A tyrosine on a loop is the landmark of this site on the target, a DUF1934 domain-containing protein from Bacillales. Nearby are strands bearing hydrophobic side chains and a second loop carrying a glutamate. The 93-residue minibinder meets this surface mainly through helix 5, with help from helices 2 and 4.

Target sequence: MQEVRIKLTAKHLVEGNEEETIHDYTGRYVKKENAWYLTYREQMEGIGEVGTTLRLEEKSVTLVRQGQVSSRQQFEKGKSTHSVYRSPYGPFDMETHTNKLRIQVQDGMPRNVEIAYQLWMSGQYAGEHRLQIQINP

Starting binder: MSSEELKKFKEKAIELVEEGEFLSSLLLQADTANKYGVGEELAEVIEEIVEEGLKRASKLKRRMFKAFRKALKEGDPEKARRAAMFYAIFIYN

Co-folded model of the target and the binder:
Amino acid sequence: MQEVRIKLTAKHLVEGNEEETIHDYTGRYVKKENAWYLTYREQMEGIGEVGTTLRLEEKSVTLVRQGQVSSRQQFEKGKSTHSVYRSPYGPFDMETHTNKLRIQVQDGMPRNVEIAYQLWMSGQYAGEHRLQIQINP
Amino acid sequence: MSSEELKKFKEKAIELVEEGEFLSSLLLQADTANKYGVGEELAEVIEEIVEEGLKRASKLKRRMFKAFRKALKEGDPEKARRAAMFYAIFIYN
């Protein structure tokens, strides 16, 4: 496993308004067979520490969270996927429609991941989201 | 709930809002409402805290406060907690 720096930029577009958050993590990287794995720890307000794994494949990304909340959210370009976000306050069904998914690799390592998607939470539309993950050794 | 307990609750919940810890404040408010029940005094204090949050929060995060308030007025602290968490997931995802 290799230590990496991760910069995660999340943009949320709802009703013509855009909000952006930026997070910096120190994580670990490993390549296994046909996927890259990035692991890091998130600090979530009101929830605490959550262990997060990004599985990066040629045409899909899977985000797994484990802690006081847990989920397995899959992104596949042009497809809608379903997942359950589990929390101490009950489950939330998530539907994710992925409009864009791009993984840029440099020196055999993913360096930039871009995902644009729409989200529904328990049947309620939760807007358009854009996620950019920059990974540096 | 004693007057002193109510005062300490208000001070802590407002402090969290002032620090931008909106979800933490709403969860504390829901926990307090669940523990003591929503009486007239607690409801007034919660409304003050929510109004402070609405003044400080961005448009997206104001929806979290509004959903929380609506659920709590229906007399269900667990629904209020879930409503706050719904928007927190949206923000963090």

All structures and outcomes here are computed, and none has been confirmed by experiment. Each variant is made from, and compared with, the best design so far, called the baseline.

## Variant 1

Binder Arg82 goes to Ile and Ile89 to Arg. Arg82 hydrogen-bonds to the backbone of target Tyr89 and Pro91 and touches Phe92, while Ile89 sits against target Tyr85, Phe92 and Met121. The pair is predicted to be detrimental to binding. No reliable pose emerges, so the contacts cannot say why.

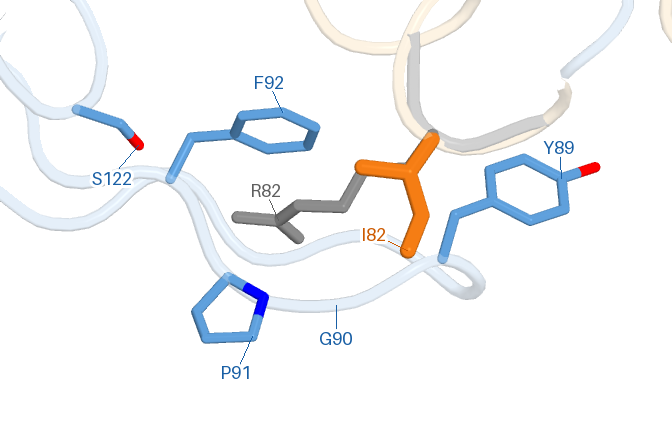
Arg82 to Ile, overlaid on the earlier design's pose, with the old side chain gray, the new one orange and target Tyr89, Pro91 and Phe92 blue. In every panel, a dashed line is a polar contact in that particular model; a bond that most other predictions lack is treated as absent in the text.

## Variant 2

Binder Leu60 to Ala shortens a side chain resting on target Val14 and Glu19, and Ile89 to Glu changes the residue facing target Tyr85, Phe92 and Met121. Predicted affinity is reduced. The pose is uncertain, though lost packing and a charge on a hydrophobic patch are both plausible causes.

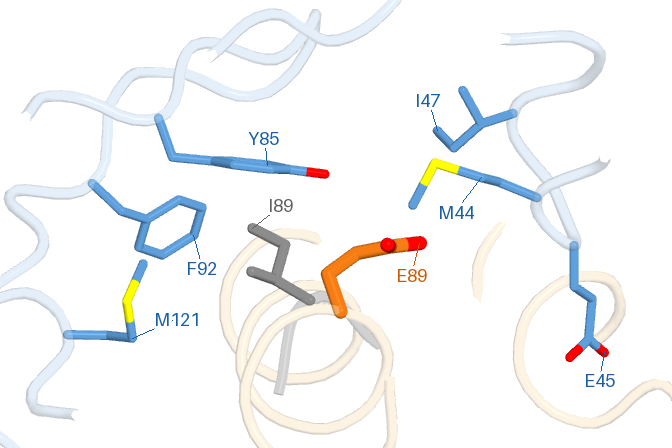
Ile89 to Glu, with target Tyr85, Phe92 and Met121.

## Variant 3

Binder Phe90, which touches target Val14 and His129 and bonds to His12 through its backbone, goes to Met. If tested, this should come out ahead, and it becomes the baseline. Met90 lies against target Val14 and Ala126, and binder Glu21 gains contact with target Glu45. A flexible chain may fit these strands better than a bulky ring.

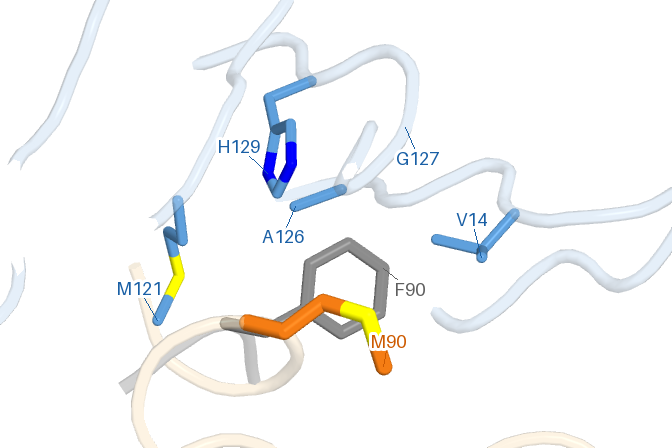
Phe90 to Met, with target Val14, Ala126 and His129.

## Variant 4

Binder Met90 to Thr puts a smaller residue beside target Val14 and Ala126. Modelled affinity is maintained, and Met stays. Thr keeps the Ala126 contact and makes a backbone hydrogen bond to target His12, suggesting that a large side chain is unnecessary here.

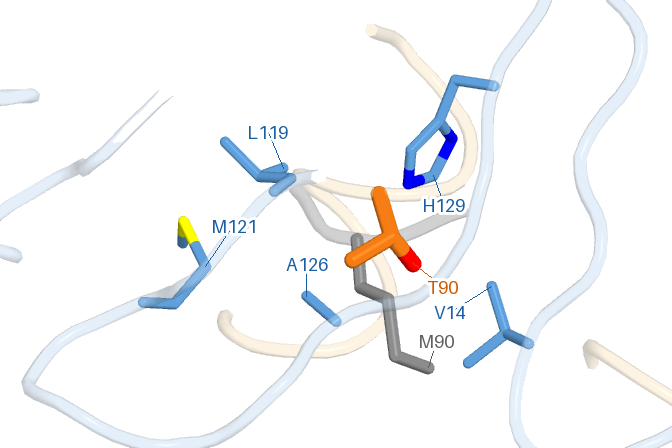
Met90 to Thr, with target Val14 and Ala126.

## Variant 5

Binder Glu21, close to target Glu45, goes to Asp, and Lys61, touching target Glu19, goes to Arg. Computed binding is equivalent, so neither is kept. Arg61 forms a salt bridge with Glu19, but binder Ser24 loses its backbone bond to Glu45, and Asp21 still faces a like charge. Gains and losses may cancel.

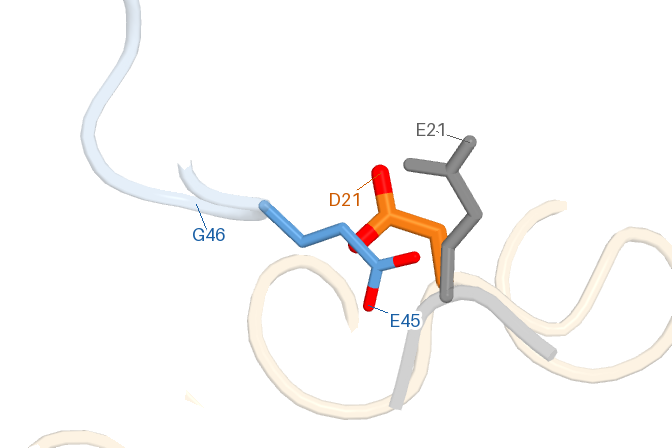
Glu21 to Asp, with target Glu45 and Gly46.

## Variant 6

Binder Phe86 to Asp replaces a ring covering target Phe92, Met121 and Gln124. The mutation is predicted to harm binding. Asp only grazes Phe92 and Met121, and binder Arg82 loses its bond to the target Tyr89 backbone. A short carboxylate is probably poor cover for this largely nonpolar surface.

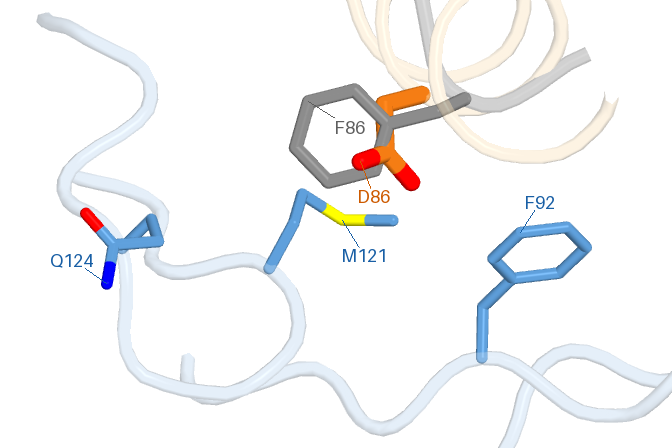
Phe86 to Asp, with target Phe92, Met121 and Gln124.

## Variant 7

Binder Glu21 to Lys reverses the charge of the loop residue touching target Glu45. Expected affinity improves, and Lys21 joins the baseline. Lys keeps that contact, binder Ser24 adds a hydrogen bond to Glu45, and binder Leu23 reaches target Gly46 and Ile47. Relief of charge repulsion is the likely reason, something Asp could not offer.

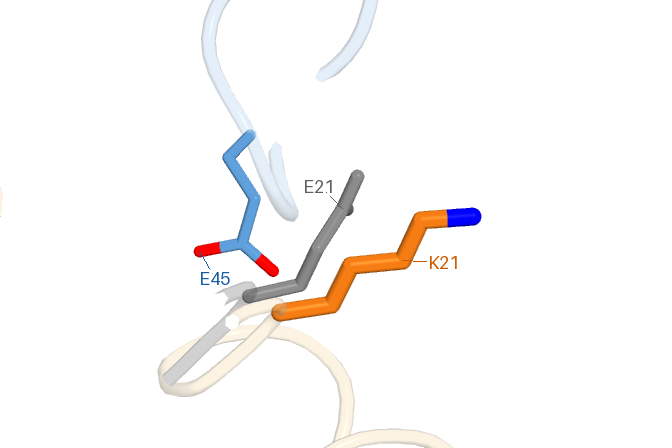
Glu21 to Lys, with target Glu45.

## Variant 8

Binder Phe86, on helix 5 against target Phe92, Met121 and Gln124, goes to Pro. This is expected to fall behind the baseline. Pro still meets Phe92 and Met121 but misses Gln124, and binder Met85 leaves target Ser87. Like Asp, it presumably covers too little surface, and it may also strain the helix.

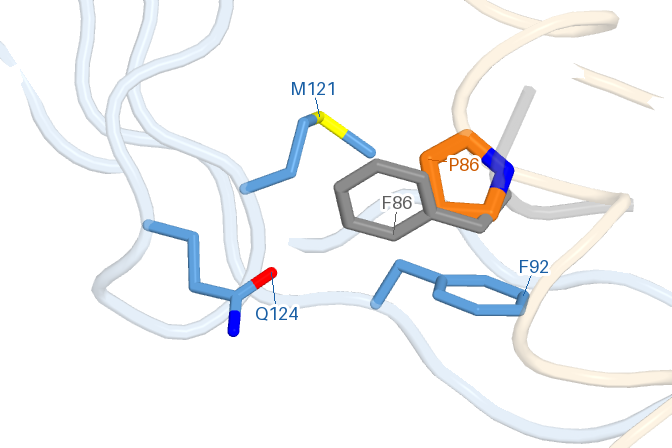
Phe86 to Pro, with target Phe92, Met121 and Gln124.

## Variant 9

Binder Ser24 to Asn alters a helix 2 residue that hydrogen-bonds to target Glu45 and the Gly46 backbone. Predicted affinity worsens. The bonds involving backbone survive, but the side-chain bond to Glu45 goes, as do contacts from binder Lys21 to Glu45 and binder Leu23 to target Ile47. The compact hydroxyl seems to suit this loop better.

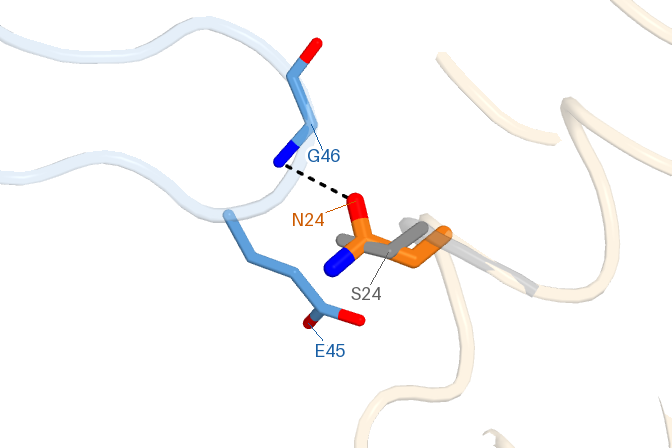
Ser24 to Asn, with target Glu45 and Gly46.

## Variant 10

Binder Lys21, against target Glu45, goes to Met, and Arg82, which holds the target Tyr89 and Pro91 backbone, goes to Gln. Together they produce far looser binding in the prediction. Met21 still touches Glu45, while Gln82 keeps the Tyr89 bond but loses target Pro91 and Phe92. Each mutation also removes a positive charge, so the blame cannot be assigned.

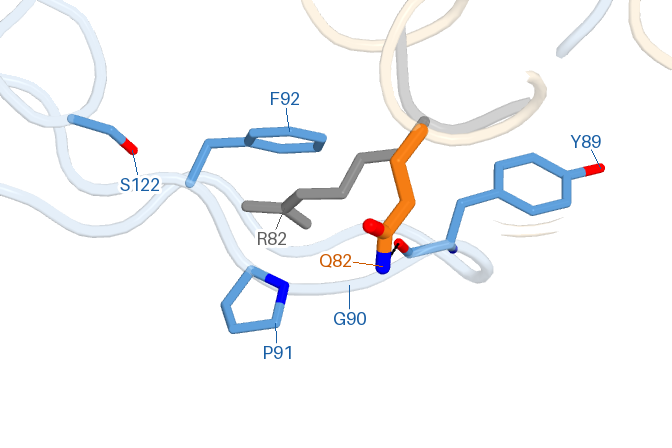
Arg82 to Gln, with target Tyr89, Pro91 and Phe92.

## Variant 11

Binder Met85, nestled among target Ile47, Ser87, Tyr89 and Phe92, goes to Tyr. This is predicted to be neutral for binding, and Met stays. The ring trades Phe92 for target Val69 and Pro88, while binder Arg63 loses its salt bridge to target Glu15. The packing appears to shift without net benefit.

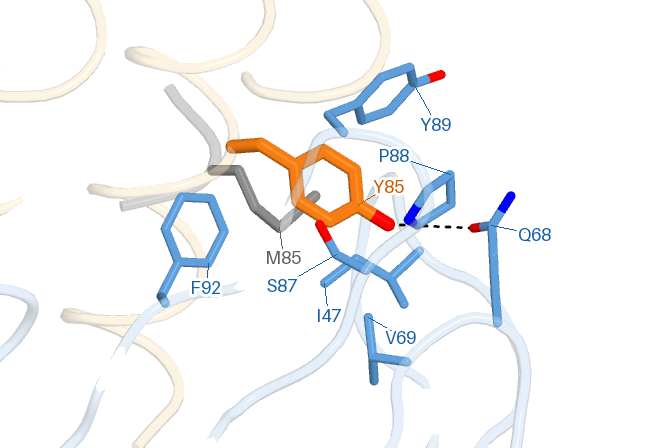
Met85 to Tyr, with target Ile47, Val69, Pro88 and Tyr89.

## Variant 12

Binder Arg82 to Pro changes only the residue that bonds to the target Tyr89 and Pro91 backbone and leans on Phe92. Computed affinity is sharply reduced. Pro merely touches Tyr89. It cannot donate hydrogen bonds, which likely explains the drop, although helix distortion could contribute.

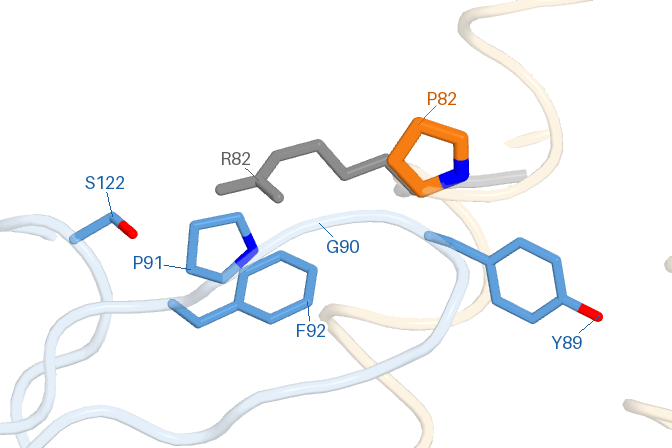
Arg82 to Pro, with target Tyr89, Pro91 and Phe92.

## Variant 13

The binder's C-terminal Asn93, hydrogen-bonded to target Arg65 and Tyr117 and touching Leu119, goes to Ser. The variant is expected to come out level with the baseline and is not kept. Ser hardly reaches those residues, so the terminal contacts probably contribute little.

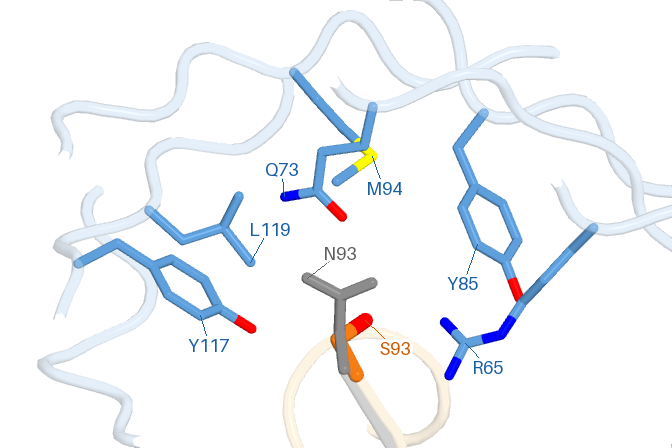
Asn93 to Ser, with target Arg65, Tyr117 and Leu119.

## Variant 14

Binder Arg81, lying against target Tyr89, goes to Gly, and Ile91, which lacks a consistent target contact, goes to Leu. Modelled affinity improves, and both enter the baseline. Gly81 scarcely meets Tyr89, which now hydrogen-bonds to binder Asp31. The Leu91 backbone bonds to target His12, and binder Met90 picks up target Val14. Making room for the tyrosine may help, but neither mutation is isolated here.

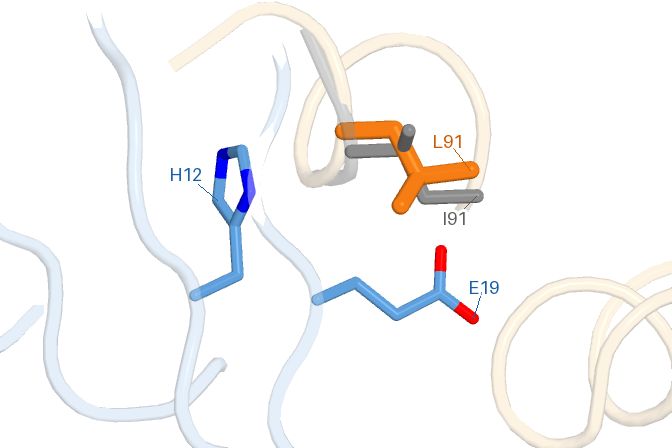
Ile91 to Leu, with target His12 and Glu19.

## Variant 15

Binder Arg82 to Ile and Ile89 to Arg are now applied to the updated baseline, where Arg82 grips the target Tyr89 loop and Ile89 rests on target Tyr85, Phe92 and Met121. The pair is predicted to weaken binding. Ile82 keeps the packing but loses the hydrogen bonds. Arg89 bonds to target Gln73, yet leaves Phe92 and approaches the like charge of target Arg65. Either change could be responsible.

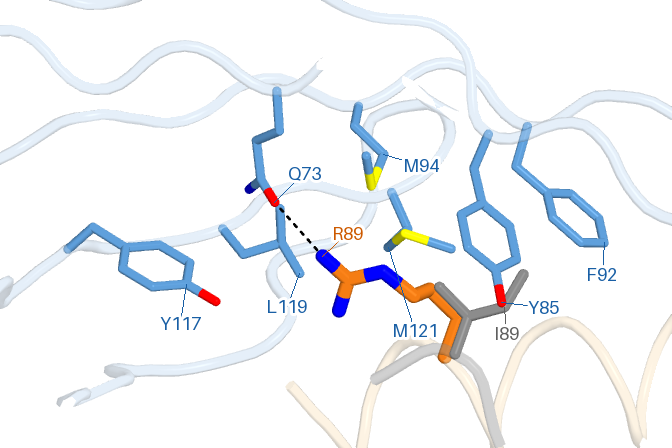
Ile89 to Arg, with target Gln73, Tyr85, Phe92 and Met121.

## Variant 16

Binder Gly81 to Phe adds a ring where there is only glancing contact with target Tyr89. Predicted affinity is greatly reduced. Phe presses against Tyr89, whose hydrogen bond to binder Asp31 disappears. That bond is also absent with Arg81, so bulk here probably obstructs it.

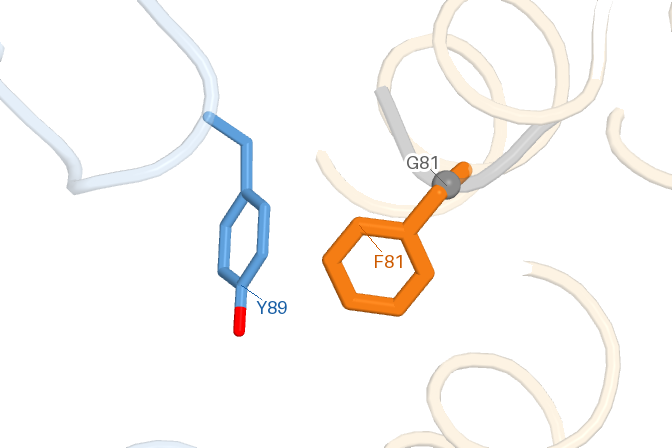
Gly81 to Phe, with target Tyr89.

## Variant 17

Binder Asn93, whose backbone now bonds to target Tyr117 and His129, goes to Gln. The prediction puts this level with the baseline, so Asn stays. Gln hydrogen-bonds to target Gln73 and Tyr117 and touches Leu119 and His129, while binder Met90 loses its bond to target His12. As with Ser, the terminus looks tolerant.

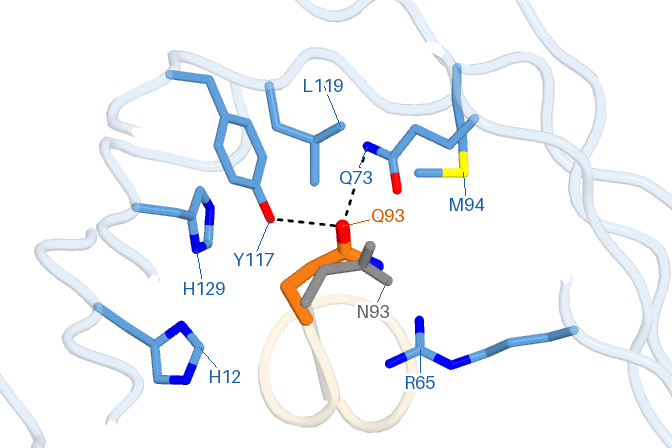
Asn93 to Gln, with target Gln73, Tyr117, Leu119 and His129.

## Variant 18

Binder Leu23 goes to Glu and Ile89 to Thr. Leu23 lies along target Glu45, Gly46 and Ile47 with a backbone bond to Glu45, and Ile89 covers target Tyr85, Phe92 and Met121. Computed binding is far looser. Glu23 makes no lasting contact, binder Ser24 loses its backbone bond to Glu45, and Thr89 gives up Phe92. Repulsion from Glu45 and thinner hydrophobic packing may both contribute.

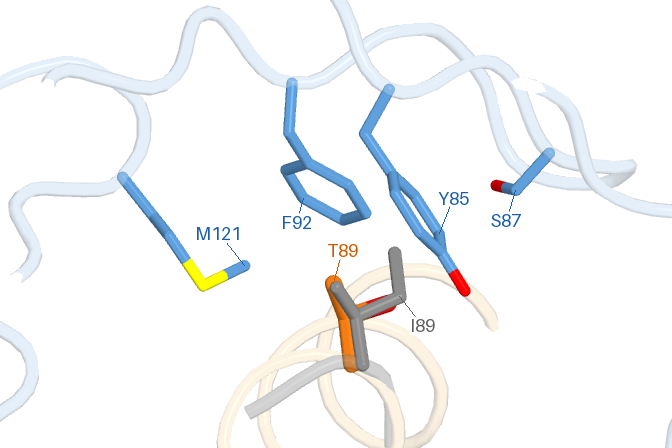
Ile89 to Thr, with target Tyr85, Phe92 and Met121.

## What the target wants

The best design is variant 14, which carries Glu21 to Lys, Arg81 to Gly, Phe90 to Met and Ile91 to Leu. It is predicted to bind far better than the start, with a confidently modelled interface.

Final binder: MSSEELKKFKEKAIELVEEGKFLSSLLLQADTANKYGVGEELAEVIEEIVEEGLKRASKLKRRMFKAFRKALKEGDPEKAGRAAMFYAIMLYN

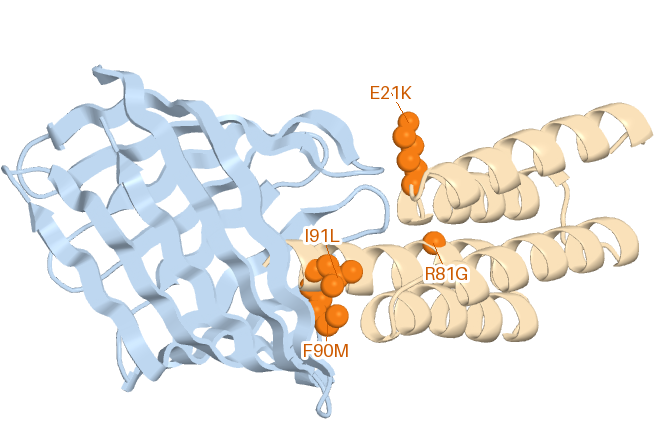
The final complex, with the target pale blue, the binder pale orange and the side chains that differ from the start as orange spheres.

At the target's Tyr89 loop, the predictions favor binder Arg82 to donate hydrogen bonds to the backbone, and Gly81, which seems to leave room for binder Asp31 to reach the tyrosine. At the target's Glu45 loop, they favor Lys over an acid at binder position 21 and the small hydroxyl of Ser24, with Leu23 packed between them.

Over target Phe92 and Met121, the preference is for hydrophobic cover from binder Phe86 and Ile89, though the evidence for Ile89, as for Leu23, comes only from paired mutations. Met or Thr suits binder position 90 better than Phe, position 85 accepts Met or Tyr, and position 93 takes Asn, Ser or Gln. The predictions argue against bulk at binder position 81, proline at 82 or 86, acids facing target Glu45, and charged side chains on the hydrophobic patch.